Antibody Fv variants against an Aeromonas AlpA family phage regulatory protein

The target was an AlpA family phage regulatory protein from Aeromonas: MPKNEARIDSHNLLPAEGYVRAKVLAPMLGIAVVTLWRWAAVGKLPPPVKLSERVTAWRAEDIRKWINAQGQAA

The starting Fv, numbered sequentially along each chain, was: VH: EVQLVQSGAEVKKPGSSVKVSCKASGYGSNLGNIHWVRQAPGQGLEWIGEIDAVFDRTKYNQKFKDRATLTVDKSTSTAYMELSSLRSEDTAVYYCAREFLLLGSLAMLVWGQGTLVTVSS VL: DIQMTQSPSSVSASVGDRVTITCKASQSVGDELAWYQQKPGKSPKLLIYKIFNRASGVPSRFSDSGSGTDFTLTISSLQPEDFATYFCQQSAYREDTFGGGTKVEIK

Computed backbone of the complex, before any changes:
């Protein structure tokens, strides 16, 4: 792993439990909100959860697992 | 550091199948998302598909979906690509590559050394 | 699906030359484009991701530009180790697609 690439610390940026919505998650990953939704739609992110008719979000645990599995620069 | 080591070269007859392995080792050696990419002699890179070992999802290039099968063995940190009904045009170097999250990008940072598969009569 | 058209297919150049390689997507990929270098007999290596972001150890003479559908990779002063084939790759959609490659060879 190259040591110069940026690293996301999921323990500091995500709640221990609960959900994270697009407007919080997208900047955390360094992408636009529209990119976040496209990644979800094409299977590049964990599947989101529909919490109500108008609220869709990601389980913080799923995002944490996903970040850890992707590997990151040290 | 993560390394990907692939199985050795293979010579196959048309109509047969080949199964190429890709073992992850080193620091942080879980599989994550493994991509498979091939390169015919003198040609460019062709994406075959991707397997997500965490969420148990596979994606295939439509060209290969009826002949390619991507699997993982999490206990040995090994990904596999099987290609059936081989033809001479399947002669290529087959690579595995591990996806990394790099500053808002999903990119293939770590690549295996490649496996030459030769399909000849 | 998304087609990535890369040009030129090859370029002959001398050490010290400025080399520009183009990549065009059949529909917008935003900034989700990466460049790879491949030397003969070797695996591809990531050079640049998400425009402007050089992978670790990649010299500053490598840069890129573009967004949407039109992208360029520039080598500002070609060195002997830069003679290789270069590929663009989009990651905006379900299938990842590579350009056809550009071989940079000695004049």
């Amino acid at each position: 792993m190259p040591k110069n690439e940026a690293r996301i610390d999921s323990h500091n940026l995500l709640p221990a439990e609960g959900y994270v919505r697009a407007k919080v998650l997208a900047p955390m990953l360094g992408i636009a909100v529209v990119t976040l939704w496209r990644w979800a739609a094409v299977g590049k992110l964990p599947p989101p959860v529909k919490l109500s008719e108008r609220v869709t979000a990601w389980r913080a645990e799923d995002i944490r697992k996903w970040i850890n599995a992707q590997g990151q620069a040290a | 550091e993560v390394q990907l080591v692939q199985s050795g070269a293979e010579v196959k007859k048309p109509g047969s199948s080949v199964k190429v392995s890709c073992k992850a080792s080193g620091y942080g050696s879980n599989l994550g998302n493994i991509h498979w990419v091939r390169q015919a002699p003198g040609q460019g890179l062709e994406w075959i598909g991707e397997i997500d070992a965490v969420f148990d999802r596979t994606k295939y290039n439509q060209k290969f979906k009826d002949r390619a099968t991507l699997t993982v063995d999490k206990s040995t940190s090994t990904a596999y690509m099987e290609l059936s009904s081989l033809r001479s045009e399947d002669t290529a170097v087959y690579y595995c590559a591990r996806e990394f999250l790099l500053l808002g990008s999903l990119a293939m940072l770590v690549w295996g050394q490649g496996t030459l598969v030769t399909v000849s009569s | 699906d998304i087609q990535m058209t890369q040009s030129p297919s090859s370029v002959s150049a001398s050490v010290g030359d400025r080399v520009t390689i183009t990549c065009k997507a059949s529909q917008s990929v935003g900034d989700e484009l990466a460049w790879y270098q491949q030397k003969p007999g070797k695996s591809p290596k990531l050079l640049i991701y998400k425009i402007f972001n050089r992978a670790s150890g990649v010299p500053s003479r490598f840069s890129d530009s573009g967004s949407g559908t039109d992208f360029t990779l520039t080598i500002s002063s070609l060195q002997p180790e830069d003679f290789a084939t270069y590929f663009c790759q989009q990651s905006a959609y379900r299938e990842d697609t590579f350009g056809g490659g550009t071989k940079v060879e000695i004049k």

All structures and binding changes here were computed predictions rather than measurements.

The first mutant carried heavy S105->F, at a CDR-H3 serine that only grazed target W39. It was predicted to bind more tightly than the start and became the running best. The phenylalanine also made only marginal contact with target W39, so the contacts did not explain the gain. A bulkier side chain may have helped settle the loop, whose neighbouring heavy L106 lay against the same tryptophan.

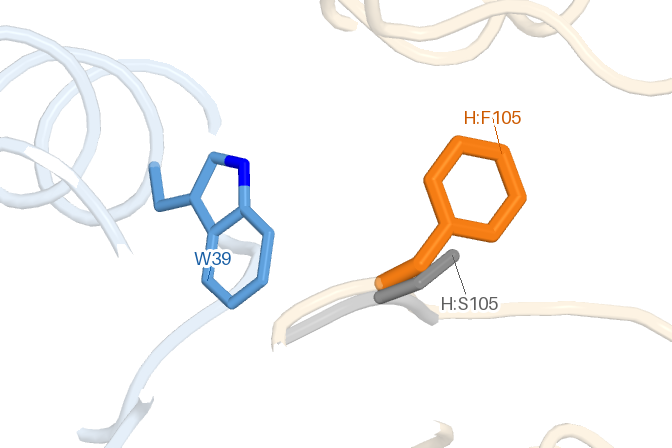
Heavy S105->F beside target W39, with the old side chain in gray, the new one in orange and the target's residues in blue. Dashes in these pictures mark polar contacts in a single prediction; the text goes by what most predictions agree on, which may be fewer bonds.

Heavy R57->Y replaced a CDR-H2 arginine that hydrogen-bonded to the backbone of target L45, in a loop. The edit was expected to reduce affinity sharply and was dropped. The mutant could not be placed reliably on the target, leaving no new contacts to inspect. A rigid tyrosine ring probably could not deliver a hydrogen-bond donor to the spot that the flexible arginine had reached.

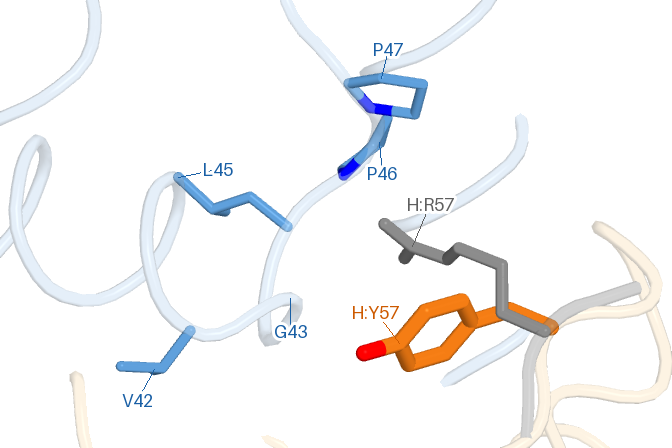
Heavy R57->Y, laid onto the earlier design's pose, with target V42, G43, L45, P46 and P47.

Heavy R57->K kept the positive charge while changing the group that bonded to the target L45 backbone. This mutant was predicted to bind far more weakly than the running best, and the arginine stayed. No dependable binding arrangement emerged. Taken with the tyrosine result, this suggested that charge alone was insufficient and that the site depended on arginine's reach and its flat guanidinium group, which suits backbone carbonyls well.

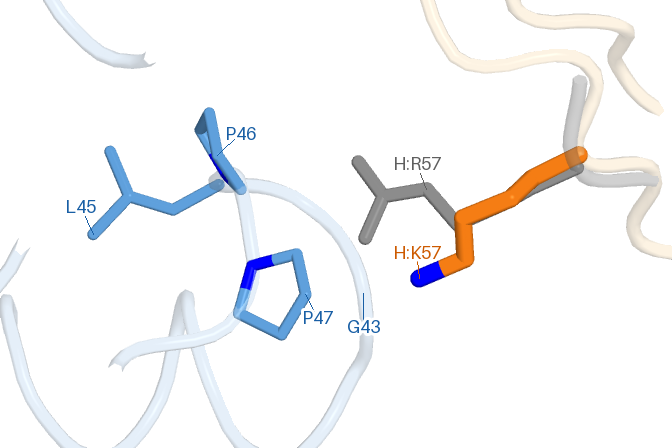
Heavy R57->K with target G43, L45, P46 and P47.

The next mutant combined heavy F55->Y / heavy L102->M / light S91->G. Heavy F55 had rested against target P46, D62 and W66, heavy L102 had lain on target A73, and light S91 had brushed target K44. Together the edits were expected to reduce affinity greatly, and none was kept. The modelled complex was too uncertain to read. A hydroxyl forced into the phenylalanine's site or a glycine loosening CDR-L3 could have been costly, but no single edit could be blamed.

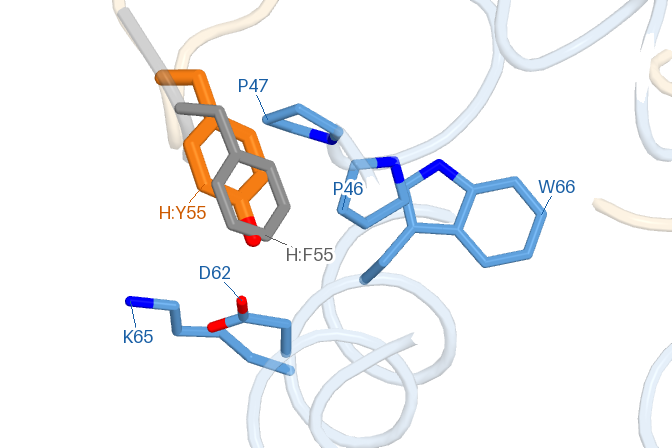
Heavy F55->Y with target P46, P47, D62, K65 and W66.

Heavy F55->W, on its own, enlarged the ring that lay between the target's loop residue P46 and its helical D62 and W66. Predicted binding was about the same, so the running best kept phenylalanine. Tryptophan preserved those contacts and extended to target P47 and K65. The site apparently had room for a larger aromatic group but offered little reward for the extra surface.

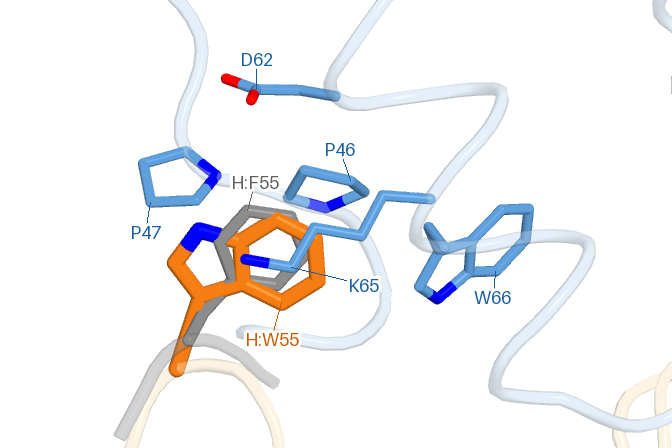
Heavy F55->W with target P46, P47, D62, K65 and W66.

Heavy F55->L put a smaller, branched side chain in place of the same ring on target P46, D62 and W66. The mutant was predicted to bind much more weakly and was set aside. Its position on the target was no longer well defined. Since tryptophan had been tolerated, the likely need was a broad, flat face to lay against the target's proline and tryptophan, which leucine could not provide despite being hydrophobic.

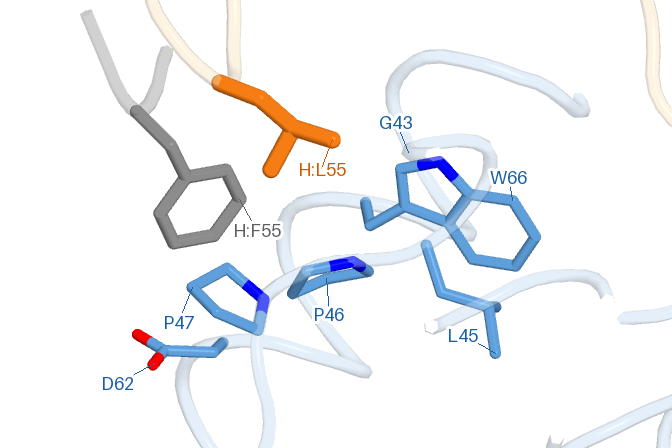
Heavy F55->L with target G43, L45, P46, P47, D62 and W66.

Heavy L103->R changed a CDR-H3 leucine that made only glancing contact with target K3 and L29. Affinity was expected to stay roughly level, and the edit was not adopted. The new residue leaned on target E5 and hydrogen-bonded to it through its own backbone. Elsewhere, heavy V54 lost its contact with target K65, as did light R94 with target V42, so gains and losses may have cancelled.

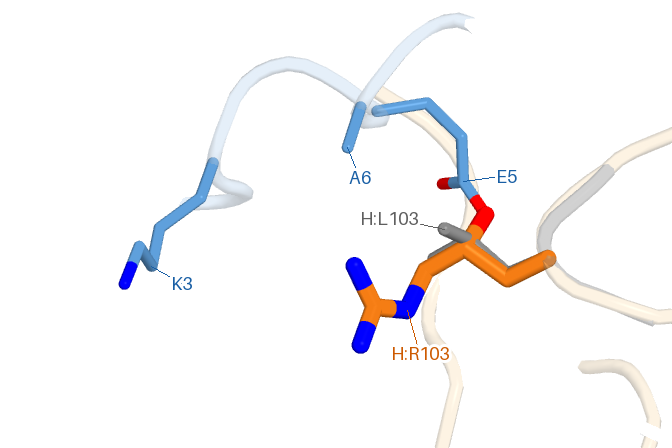
Heavy L103->R with target K3, E5 and A6.

Heavy K59->Y removed a CDR-H2 lysine that hydrogen-bonded to the backbone of target V42 and G43, lay against G43, and sat close to the like charge of target K44. Predicted binding hardly changed, and the running best stood. The tyrosine only skimmed target V42 and G43, while the surrounding interface shifted. Heavy F55 reached target P47, heavy E99 hydrogen-bonded to target Q70, and heavy L101 met target W39, but CDR-H3 gave up contacts along target G71 to A73. These new contacts and relief from charge repulsion plausibly offset what was lost.

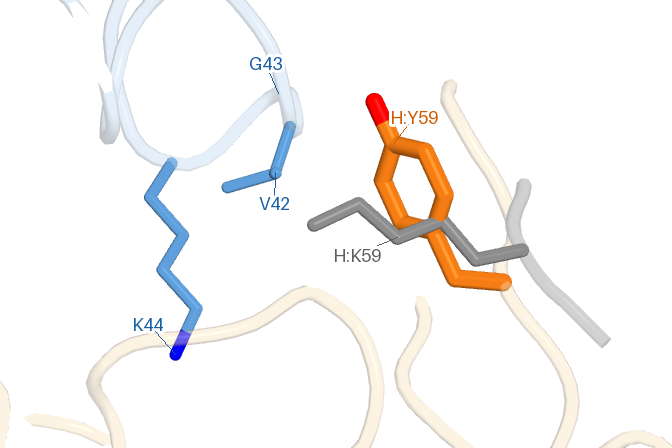
Heavy K59->Y with target V42, G43 and K44.

Light E32->N altered a CDR-L1 glutamate that formed a salt bridge with target R38 and both hydrogen-bonded to and rested on target W39. The edit was expected to reduce affinity severely and was discarded. The prediction gave no trustworthy placement for this Fv. Asparagine is neutral and shorter than glutamate, so it could not replace the salt bridge and probably fell short of the tryptophan on the same helix.

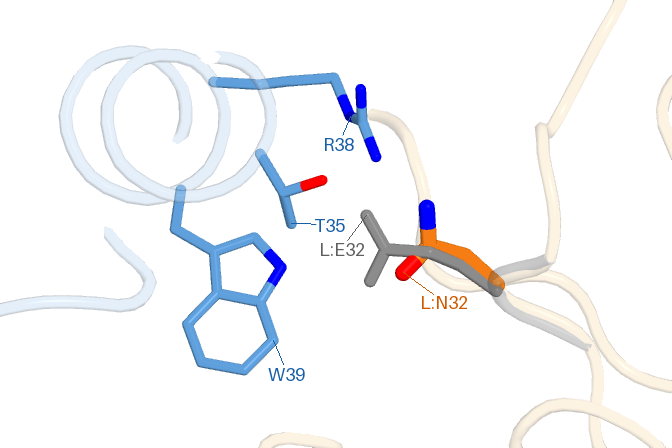
Light E32->N, laid onto the earlier design's pose, with target T35, R38 and W39.

Heavy L101->S shortened a CDR-H3 leucine that nestled against target I8, W66 and Q70 while its backbone hydrogen-bonded to that of target G71. This mutant was predicted to bind far more weakly, so leucine remained. Its binding geometry was unresolved. Serine could in principle have made the same backbone bond, which pointed to lost nonpolar packing as the likelier cause.

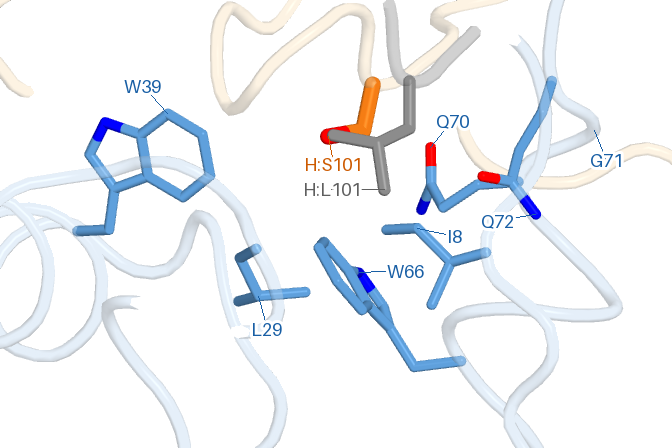
Heavy L101->S, laid onto the earlier design's pose, with target I8, L29, W39, W66, Q70, G71 and Q72.

Light G30->Y added a large side chain at a CDR-L1 position that had no consistent contact with the target. It was expected to enhance affinity, and it joined heavy S105->F in the running best. The tyrosine lay against target R38, the arginine already paired with light E32. Heavy L101 also gained contact with target W39, while heavy L102 left target A73 and the light A92 backbone lost its hydrogen bond to target R38. Aromatic rings pair well with arginine, and covering this one was the likely source of the gain.

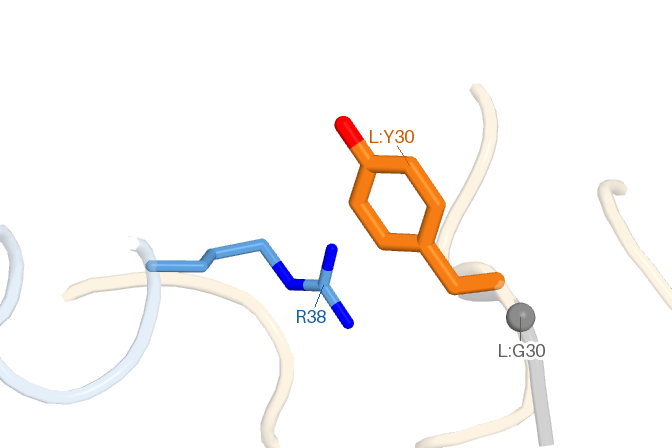
Light G30->Y with target R38.

Light Y93->L exchanged a CDR-L3 tyrosine at the fringe of target V42 and K44. Expected affinity was essentially unchanged, and the tyrosine was retained. Leucine touched the same residues just as lightly, suggesting that neither side chain contributed much to the interface.

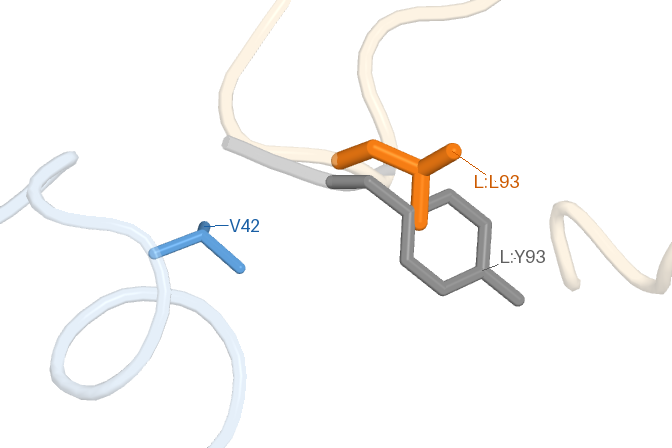
Light Y93->L with target V42.

Heavy F100->Q replaced a CDR-H3 ring that lay on target G71, near the C-terminus. The mutant was predicted to bind about as tightly as the running best and did not displace it. Glutamine made only faint contact along target Q70 to A73. The ring's packing on this probably mobile tail seemed to be worth little.

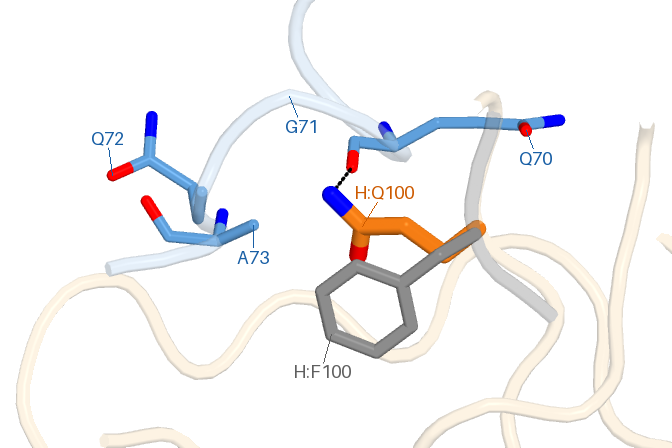
Heavy F100->Q with target Q70, G71, Q72 and A73.

Light R94->K changed an arginine that hydrogen-bonded to the backbone of target A41 and leaned on target V42. No appreciable shift in affinity was predicted, and arginine stayed. Lysine lost the hydrogen bond and merely brushed the valine. This contact at the end of a target helix therefore appeared dispensable, in contrast to that of heavy R57, where the same substitution had been costly.

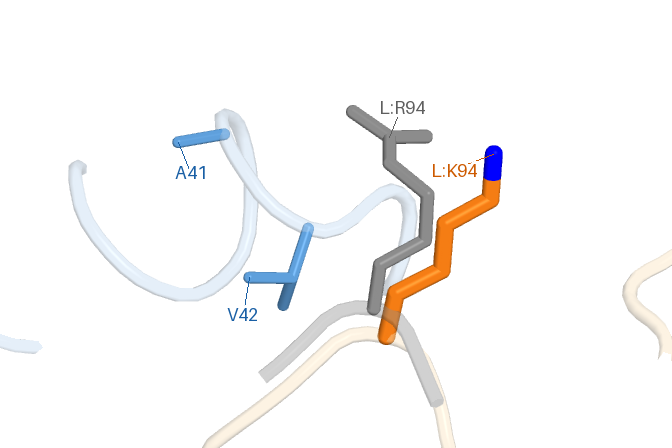
Light R94->K with target A41 and V42.

Another mutant carried heavy G32->V / heavy F55->W / heavy K59->L. The glycine had grazed target A69, the phenylalanine had sat on target P46, D62 and W66, and the lysine had bonded to the backbone of target V42 and G43, near K44. The combination was predicted to bind much more weakly and was not carried forward. It yielded no reliable complex. Because the tryptophan had been neutral alone in an earlier running best, suspicion fell on crowding by the valine or on the loss of the lysine, although the edits could also have interfered with one another.

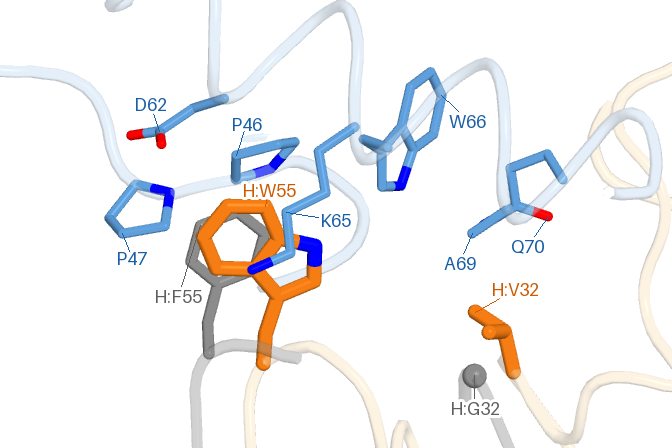
Heavy F55->W and heavy G32->V with target P46, P47, D62, K65, W66, A69 and Q70.

Heavy K59->N put a short, neutral amide in place of the lysine that reached the backbone of target V42 and G43. It was expected to reduce affinity by a wide margin, and the running best was unchanged. Asparagine scarcely reached target V42, although heavy R57 picked up packing and a hydrogen bond at the target G43 backbone. The lysine's lost bonds could not be the whole reason, since tyrosine had given them up without penalty. The position may have needed a side chain long or bulky enough to fill the space beside this part of the target.

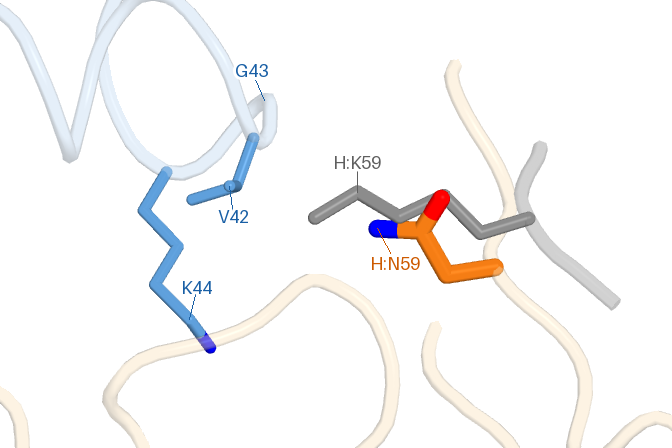
Heavy K59->N with target V42, G43 and K44.

Heavy V54->L / heavy L106->E / light Y30->G touched both chains. Heavy V54 had lain against target K65 and A69, heavy L106 against target W39, K44 and W66, and light Y30 against target R38. The mutant was predicted to bind far more weakly, and all its edits were dropped. No clear binding mode was found. Reverting light Y30 undid an earlier gain, and burying a carboxylate between the target's tryptophans was probably unfavourable even with a lysine nearby, but the individual costs were not separated.

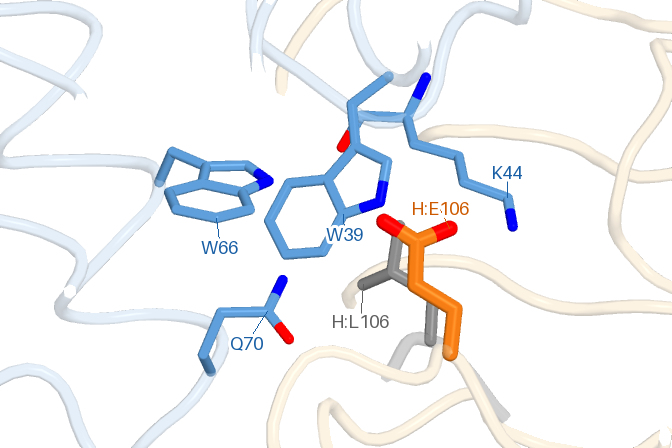
Heavy L106->E with target W39, K44, W66 and Q70.

Heavy D52->M / heavy E99->T / heavy L103->R changed residues in CDR-H2 and CDR-H3. In the running best, heavy D52 and L103 had no persistent target contact, and heavy E99 only skimmed target Q70. The set was expected to enhance affinity and became the running best. Heavy M52 lay against target K44, heavy R103 formed a salt bridge with target E5, and heavy T99 remained at the edge of target Q70. Light E32 gained a salt bridge to target K44, while heavy K59 lost its contacts with target G43 and was no longer close to K44's charge. A better environment for target K44 may have helped, as may the new charge pair at target E5. No edit could take the credit alone, however, and heavy L103->R had earlier been neutral by itself.

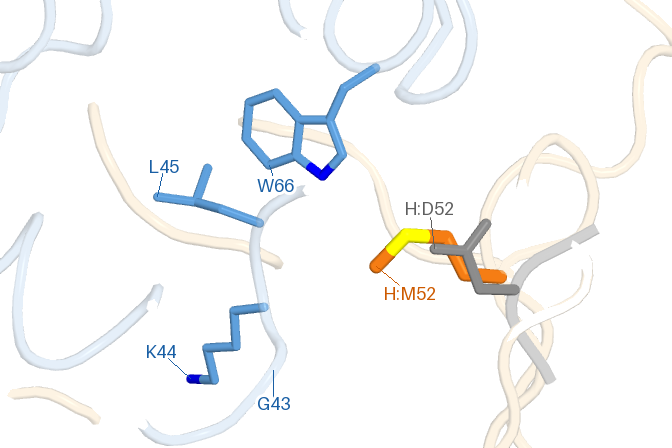
Heavy D52->M with target G43, K44, L45 and W66.

The overall best design carried heavy D52->M / heavy E99->T / heavy L103->R / heavy S105->F / light G30->Y. It was predicted to bind far more tightly than the start, with moderate confidence in the modelled interface.

Its sequence was: VH: EVQLVQSGAEVKKPGSSVKVSCKASGYGSNLGNIHWVRQAPGQGLEWIGEIMAVFDRTKYNQKFKDRATLTVDKSTSTAYMELSSLRSEDTAVYYCARTFLLRGFLAMLVWGQGTLVTVSS VL: DIQMTQSPSSVSASVGDRVTITCKASQSVYDELAWYQQKPGKSPKLLIYKIFNRASGVPSRFSDSGSGTDFTLTISSLQPEDFATYFCQQSAYREDTFGGGTKVEIK

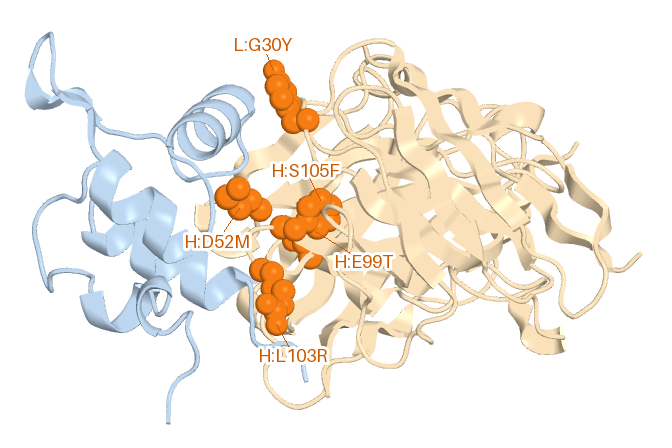
The whole final complex, with the target in pale blue, the binder in pale orange and the side chains that differ from the start as orange spheres.

The predictions favoured a binder that covered target W39 and W66 with nonpolar side chains. The leucines at heavy 101 and 106 filled that role, with the more direct evidence for 101, and phenylalanine or tryptophan at heavy 55 spanned target P46, D62 and W66. Around this core they favoured arginine at heavy 57 for the target L45 backbone, glutamate at light 32 for target R38, W39 and K44, and tyrosine at light 30 against target R38. Heavy 59 appeared to need a long or bulky residue, such as lysine or tyrosine. Heavy R98 bonded to the backbone of target A69 and Q70 in both the starting and final designs, but was never varied.

Phenylalanine at heavy 105 was favoured for unclear reasons, and heavy M52, T99 and R103 were supported only as a set. Heavy 100, light 93 and light 94 each tolerated the substitution tried and looked like the freer positions. The changes that the predictions most clearly argued against were a small polar residue at heavy 101, loss of the aromatic ring at heavy 55, a short side chain at heavy 59, loss of the glutamate at light 32, and replacement of heavy R57, even by lysine.